# Mutating a minibinder against a nucleotidyltransferase domain protein

The target is a polymerase beta nucleotidyltransferase domain-containing protein from Pseudomonadota.

Target sequence: MRALTITNEELAIVKQILQTHIPNLEVWAFGSRVKGNAKPYSDLDLAVITKEPLSLQTHADLVDAFSESDLPWKVDIVDWALLTENFKHVVQSQYMVVQSRK

Starting binder, 83 residues: SKEHLAVVKRAVREVGNEYTYFKKVEAKSEEQKRELKKLKKKYKKELLAVGEEYLANPTEETLAKLENLLVKIKREFKEVVNQ

Predicted structure:
């Protein structure tokens, strides 16, 4: 797998938000920042590895936390349990673990 | 249903993205950023309430209420930065 194309400081922000809101869930990065073709302003794509969808409140709190952060790009959060099988295959083909399941 | 939940989650994400755009790109002062944040907090509550209404009874009317709220929120963010 390729290295995630964000700074160590940016990764620390991402990890802190995830630990605050969904500390027990595994989270994968995918998309351009994993594939190596990201632009400076490309989104960071995160998949939360769920068996049942996140509650609406938890999802909204995550969106809010990332939107308030100092990260210079948008964070797009997808819920694994809501993805189509084809989309899951795309994510599984190339990802990096950002937070491991406890 | 999962399809209806995805609709509401997309709306939540869209408001977050709009807030981030106006805060980082269009806001000209710390006062405007504070006002945007206040609106975002207000609209998060309203968006979740309207979204839950849609989930409980997903009709064309409840979907339209959600969509109209999105239009209103985007317009109000724009109005803050044009002060």
């Amino acid at each position: 797998m390729r290295a995630l194309t964000i700074t160590n400081e940016e990764l620390a922000i991402v990890k802190q938000i995830l630990q605050t809101h969904i500390p027990n869930l595994e989270v994968w990065a995918f998309g351009s920042r994993v594939k190596g073709n990201a632009k400076p302003y490309s989104d960071l794509d995160l998949a939360v590895i769920t068996k049942e969808p996140l509650s609406l409140q938890t999802h909204a709190d995550l969106v809010d936390a990332f939107s308030e952060s100092d990260l210079p790009w948008k964070v797009d959060i997808v819920d694994w349990a809501l993805l189509t099988e084809n989309f899951k295959h795309v994510v599984q083909s190339q990802y990096m673990v950002v937070q491991s399941r406890k | 249903s999962k399809e209806h939940l995805a609709v509401v989650k997309r709306a939540v994400r869209e408001v977050g993205n709009e807030y981030t755009y106006f805060k980082k790109v269009e806001a000209k002062s710390e006062e405007q950023k504070r006002e945007l944040k206040k609106l975002k907090k207000k609209y998060k509550k309203e968006l979740l309430a309207v979204g839950e209404e849609y989930l409980a009874n997903p009709t064309e009317e409840t979907l339209a209420k959600l969509e109209n709220l999105l239009v209103k929120i985007k317009r109000e963010f724009k109005e803050v930065v044009n002060q």

The site centres on a target helix running from hydrophobic L56, past H59 and V63, to acidic D64 and E68. Target residues P53, L54, D79 and L82 lie near one end, L71 and K74 near the other. The binder approaches with helices 1 and 2.

All structures and binding outcomes here are computed predictions, not assay results. Each variant is compared with the parent sequence, the best design so far.

## Y19D and E52K

Problem. Binder Y19, in helix 1, rests against target S67 and E68, hydrogen-bonding to the latter; E52, in helix 2, grazes target L56. State whether Y19D with E52K is favourable for binding.

Solution. Strongly unfavourable, by prediction. No reliable pose emerges. Aspartate may repel target E68, though either mutation could be responsible.

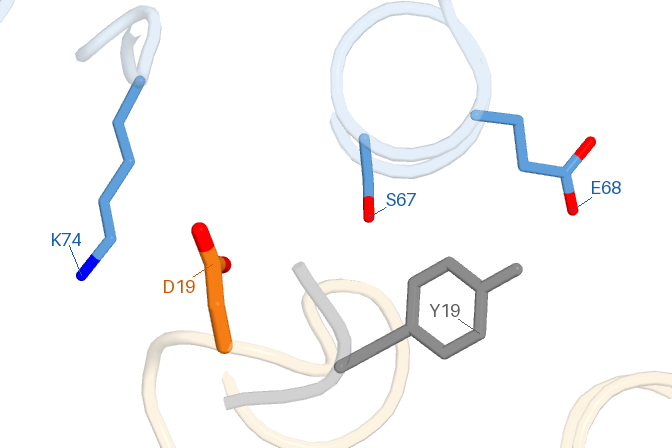
Y19D near target S67, E68 and K74, with the old side chain gray, the new orange and target residues blue. Only one of the repeated predictions is pictured each time, with dashes for its possible hydrogen bonds; the description keeps to bonds found in a majority of the models.

## G16Y and K23M

Problem. In binder helix 1, G16 skims target V63 and S67, and K23 hydrogen-bonds to that serine's backbone. Characterise the effect of G16Y with K23M.

Solution. Unfavourable: predicted binding suffers. The pose changes, placing Y16 among target L54, L56, H59, D79 and L82, and M23 against target V63. Losing the lysine's bond may let the helix slip.

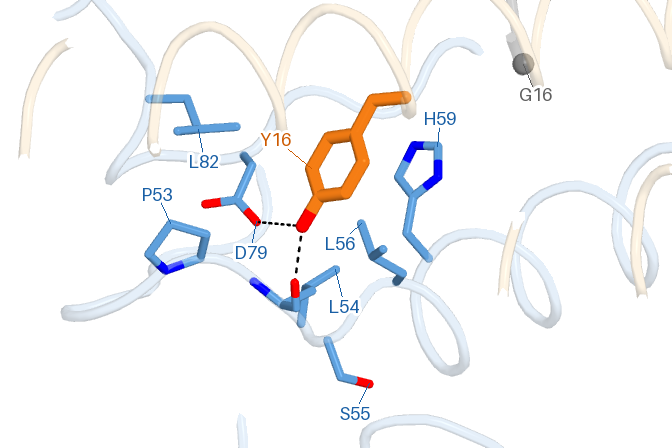
G16Y near target L54, H59 and D79, with the old binder laid onto the new pose.

## K9L and K37N

Problem. Binder K9, in helix 1, touches target H59 and L82, bonds to the L54 backbone and salt-bridges D79. Binder K37, in helix 2, meets target E68. Statement: K9L with K37N would impair recognition. True?

Solution. Not true; modelled recognition stays steady. L9 lies against target L56 and H59, and N37 hydrogen-bonds to target E68. Hydrophobic packing may offset the lost polar bonds.

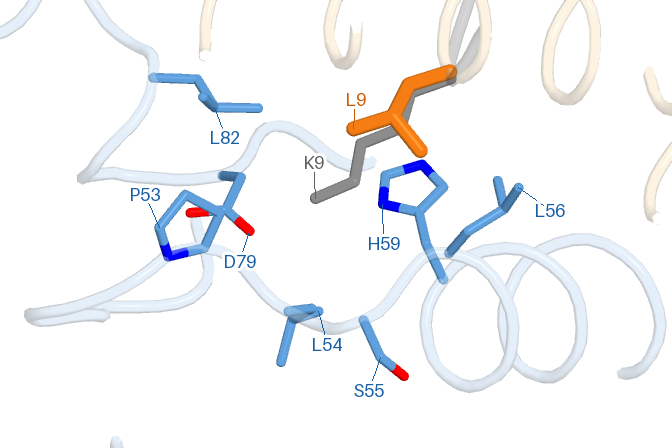
K9L near target L56, H59 and D79.

## K9R and R13L

Problem. Binder K9 pairs with target D79, and R13, one turn along, with target D76. What is the expected outcome of K9R with R13L?

Solution. Probably unchanged binding. R9 preserves the lysine's bonds, while L13 contacts target V63. The salt bridge to D76 seems dispensable.

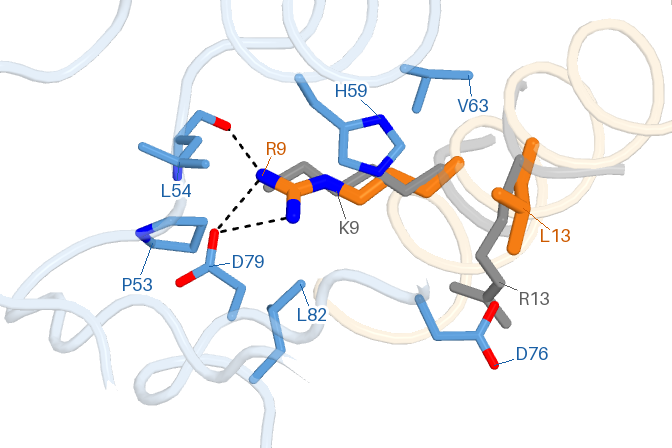
K9R and R13L near target V63, D76 and D79.

## V8Q and R13L

Problem. Binder V8, in helix 1, sits against target L56, and R13 bridges to target D76. Sort V8Q with R13L: stronger binder, weaker binder, or no change.

Solution. A far weaker predicted binder, without a dependable pose. Since R13L is tolerated alongside K9R, suspicion falls on placing polar glutamine against a leucine.

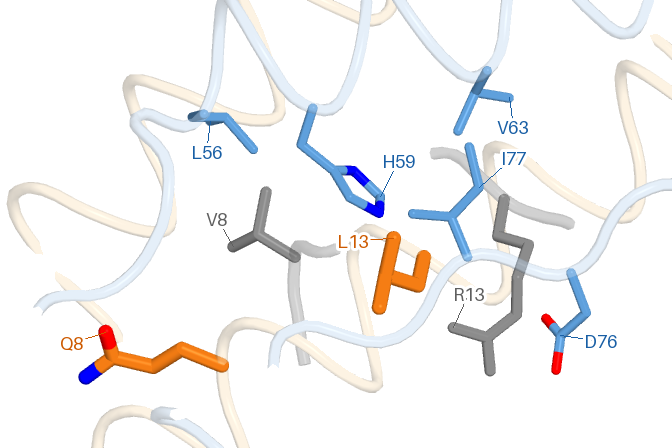
V8Q and R13L laid onto the earlier pose, near target L56, V63 and D76.

## K9R and K40P

Problem. Binder K9 salt-bridges target D79, while K40, in helix 2, bridges target D64 and E68. Is K9R with K40P favourable or unfavourable?

Solution. Neither; the prediction looks neutral. R9 holds D79, P40 makes no lasting contact, and binder R13 loses its bridge. K40 appears nonessential, unless R9 compensates.

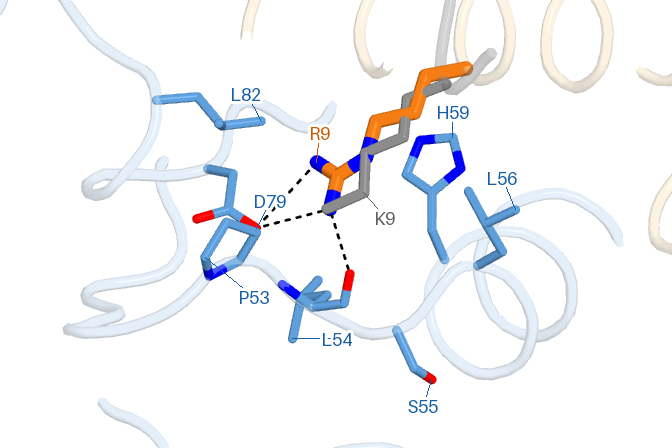
K9R near target L54, H59 and D79.

## Y19W and E52Y

Problem. Binder Y19 contacts target S67 and hydrogen-bonds to E68; binder E52 brushes target L56. Characterise the effect of Y19W with E52Y.

Solution. Unfavourable: computed binding suffers greatly, and no convincing pose remains. Tryptophan may fit poorly where tyrosine sits, but both variants at position 19 also remove E52, leaving the cause open.

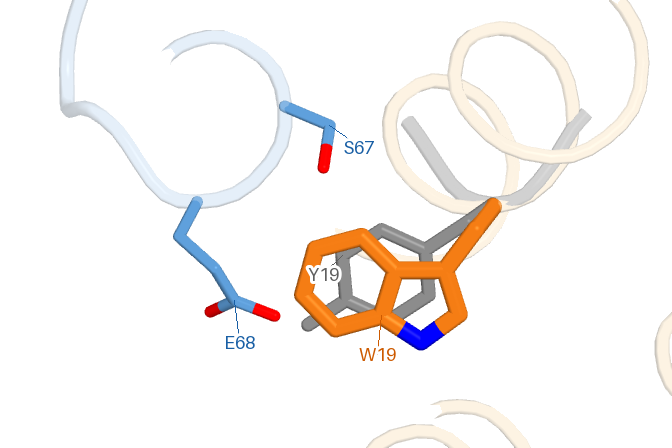
Y19W laid onto the earlier pose, near target S67 and E68.

## L5E and L55G

Problem. Binder L5, in helix 1, leans on target P53; binder L55, in helix 2, just reaches target L56. Statement: L5E with L55G would impair recognition. True?

Solution. True, and severely, in the prediction. The binder finds no reliable placement. Glutamate brings charge to a nonpolar contact, and glycine may destabilise helix 2.

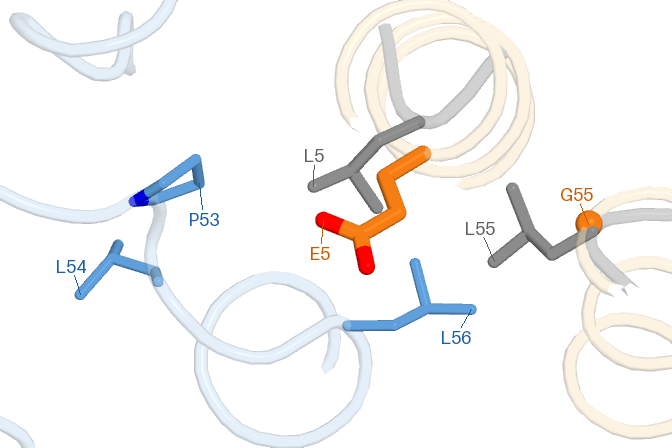
L5E and L55G laid onto the earlier pose, near target P53, L54 and L56.

## R13P

Problem. Binder R13 reaches target D76 from the middle of helix 1. What is the expected outcome of R13P?

Solution. Probably much diminished binding. P13 touches target V63, while binder V12 loses target H59 and V63. Because leucine can be tolerated here, proline likely harms by distorting the helix.

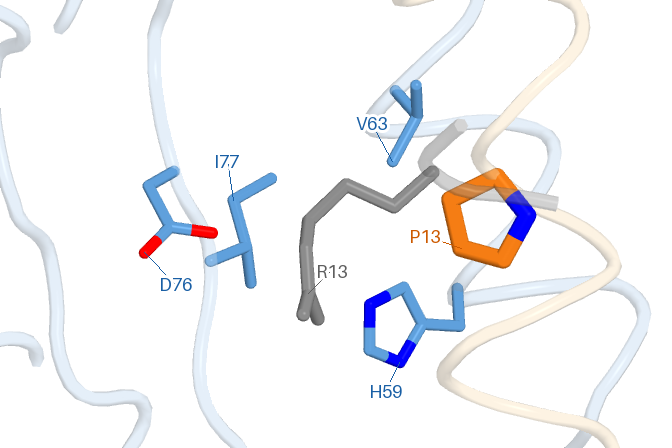
R13P near target H59, V63 and D76.

## N17D

Problem. Binder N17, in helix 1, lies against target K74. Does N17D give a stronger binder, a weaker binder, or no change?

Solution. A stronger predicted binder. D17 still touches K74, and their opposite charges plausibly explain the gain. Binder L5 also picks up target L82, and R13 bridges to target D43. This variant becomes the parent sequence.

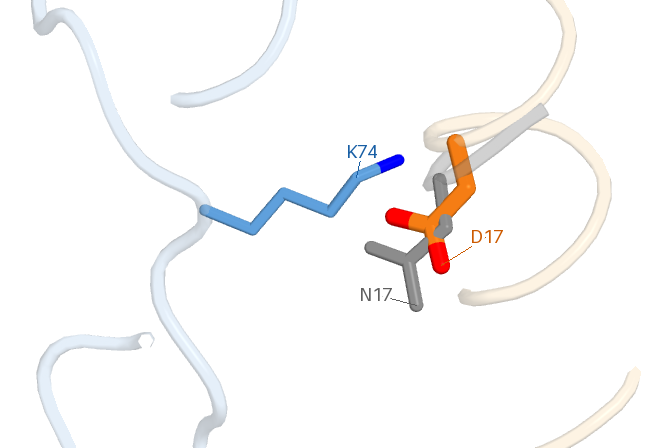
N17D beside target K74.

## R13D and K24R

Problem. Binder R13 now bridges target D43 and D76; K24, in helix 1, hydrogen-bonds to the target's L71 backbone. State whether R13D with K24R is favourable.

Solution. Favourable, as modelled. D13 hydrogen-bonds to target H59, and R24 retains the backbone bond. The contacts do not readily explain a gain after losing two salt bridges, and neither mutation is isolated. Both carry forward.

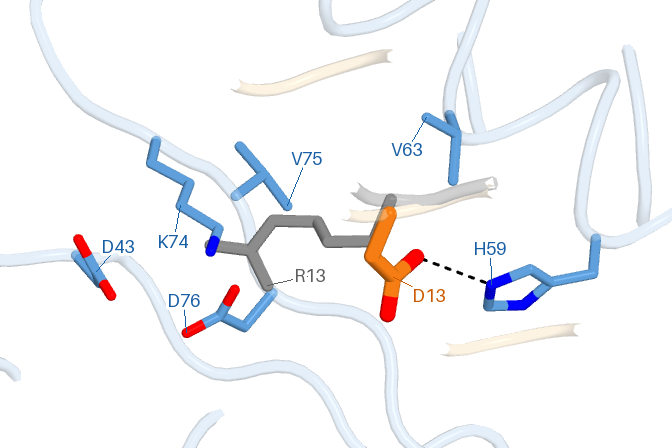
R13D near target D43, H59 and D76.

## K2R and G51E

Problem. Binder K2, opening helix 1, touches target L82 and bonds to the A81 backbone. Binder G51, in helix 2, grazes target L56. Characterise the effect of K2R with G51E.

Solution. Unfavourable: predicted binding falls sharply. Neither new residue holds a contact, and binder E52 loses target L56. Arginine may miss the backbone bond, or glutamate may crowd the space glycine leaves.

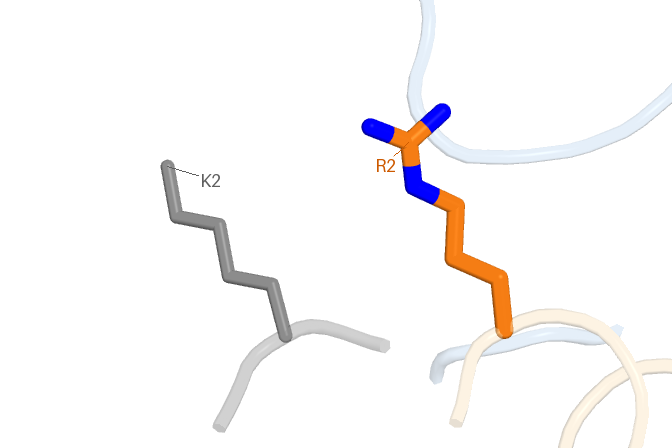
K2R, with the old binder laid onto the new pose and no target residue close enough to draw.

## K23L and R24F

Problem. Binder K23 and R24 hydrogen-bond to the target backbone at S67 and L71, respectively. Statement: K23L with R24F would impair recognition. True?

Solution. True, recognition is predicted to weaken. L23 has no stable partner, and F24 only brushes target S67. The likely reason is that neither side chain can donate a hydrogen bond.

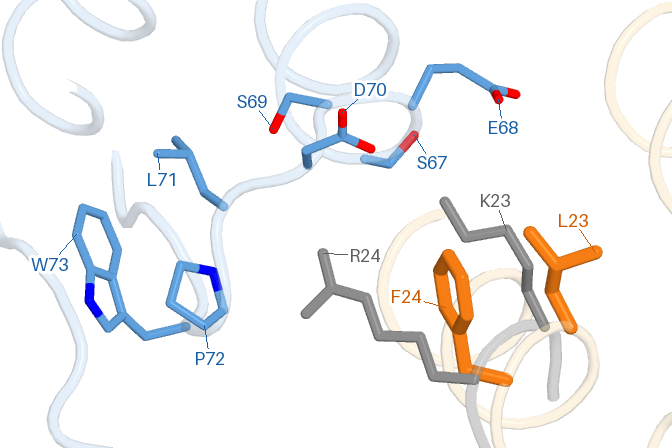
K23L and R24F near target S67 through W73.

## K9F and G16Y

Problem. Binder K9 bonds to target L54 and D79, while G16 scarcely reaches target V63 and S67. What is the expected outcome of K9F with G16Y?

Solution. Probably improved binding. F9 nestles among target L54, S55, L56, H59, D79 and L82. Y16 covers target V63, D64 and S67, hydrogen-bonding to D64. F9 occupies the pocket that Y16 takes in the K23M variant, so F9 and the retained K23 may keep the helix in register. Both mutations join the parent sequence, their separate contributions unknown.

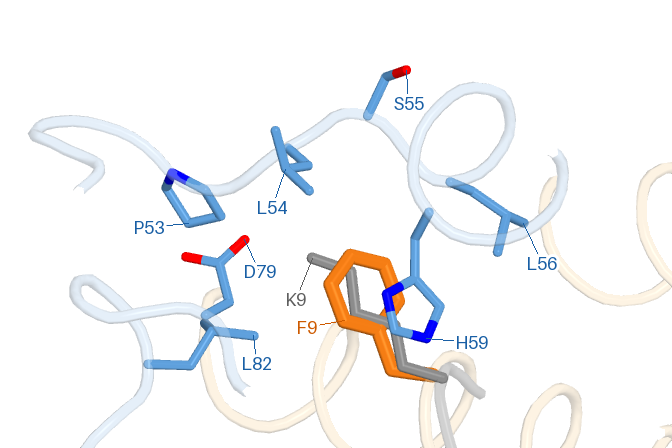
K9F among target L54, L56, H59, D79 and L82.

## K44A and E67K

Problem. Binder K44, in helix 2, touches target A60 and salt-bridges D61 and D64. Binder E67, in helix 3, has no persistent target contact. Sort K44A with E67K: stronger, weaker, or no change.

Solution. No predicted change. Neither new residue engages the target, suggesting that these bridges add little, perhaps because water competes for the charges.

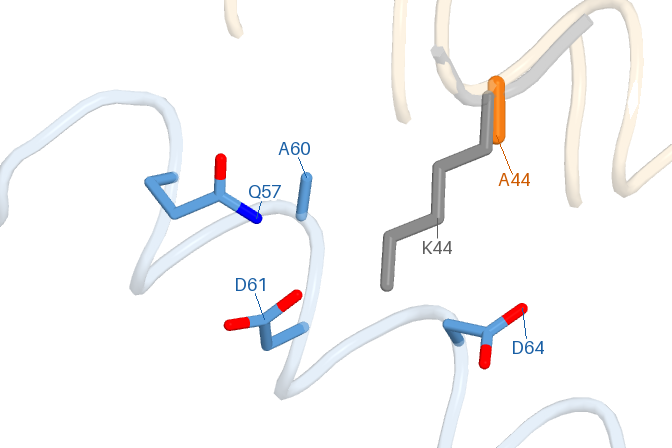
K44A near target A60, D61 and D64.

## V8I

Problem. Binder V8 contacts target L56. State whether V8I is favourable or unfavourable.

Solution. Neither; it computes as neutral. I8 keeps that contact, and binder L48 gains target Q57. A slightly larger hydrophobic side chain apparently serves equally well. The parent sequence keeps valine.

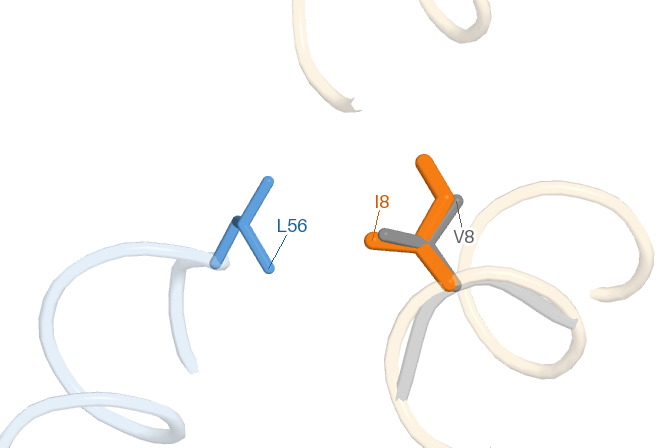
V8I beside target L56.

## D13L and K40H

Problem. Binder D13 hydrogen-bonds to target H59, and K40 bridges target D64 and E68. Characterise the effect of D13L with K40H.

Solution. Unfavourable: modelled binding declines. L13 meets target V63, H40 makes only glancing contacts, and binder Y16 leaves target D64 for K74 and the V75 backbone. Both positions tolerate substitution in some earlier variants, so the combined loss or the shifted tyrosine may be responsible.

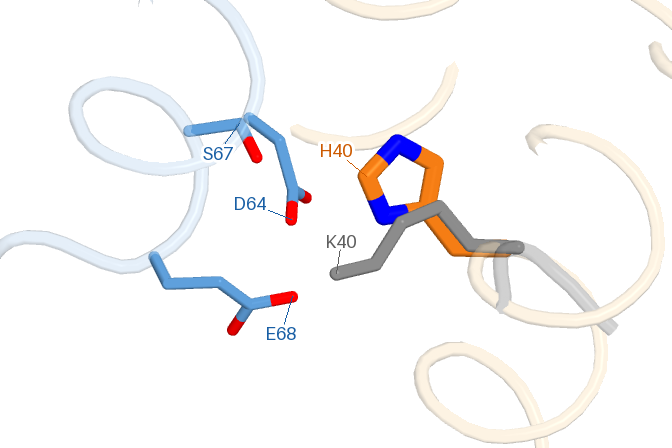
K40H near target D64, S67 and E68.

## What this target wants from a binder

The best design carries K9F, R13D, G16Y, N17D and K24R. It is predicted to bind far better than the start, with a confidently modelled interface.

Final sequence: SKEHLAVVFRAVDEVYDEYTYFKRVEAKSEEQKRELKKLKKKYKKELLAVGEEYLANPTEETLAKLENLLVKIKREFKEVVNQ

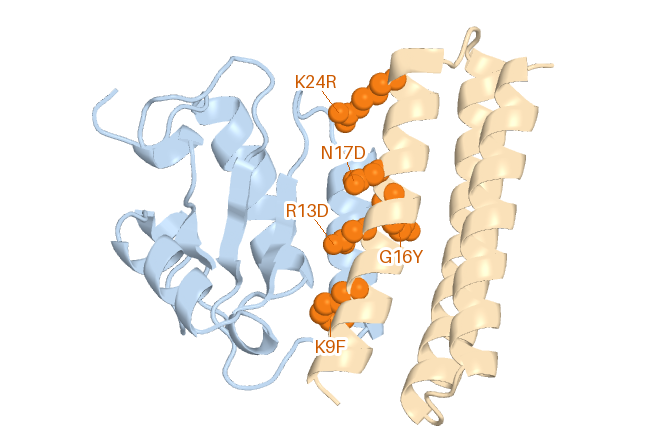
The final complex, with the target pale blue, the binder pale orange and changed side chains as orange spheres.

The predictions favour an interface carried by binder helix 1. Its early turns suit hydrophobic side chains: L5 against target P53, and valine or isoleucine at 8 against target L56. Binder F9 and Y16 are favoured as a pair, one beside target H59, the other across target V63 and D64.

Among polar binder residues, D17 facing target K74 has the clearest support and forms a salt bridge in the final model. D13 is favoured together with R24. Positions 23 and 24 appear to need hydrogen-bond donors for the target backbone, whereas the salt bridges from helix 2 seem more negotiable.

The predictions argue against proline in the middle of helix 1 and polar replacements at binder positions 5 and 8. They also favour keeping binder K2, Y19, G51, E52 and L55. Apart from the proline, these cautions rest on paired mutations, so the individual causes remain uncertain.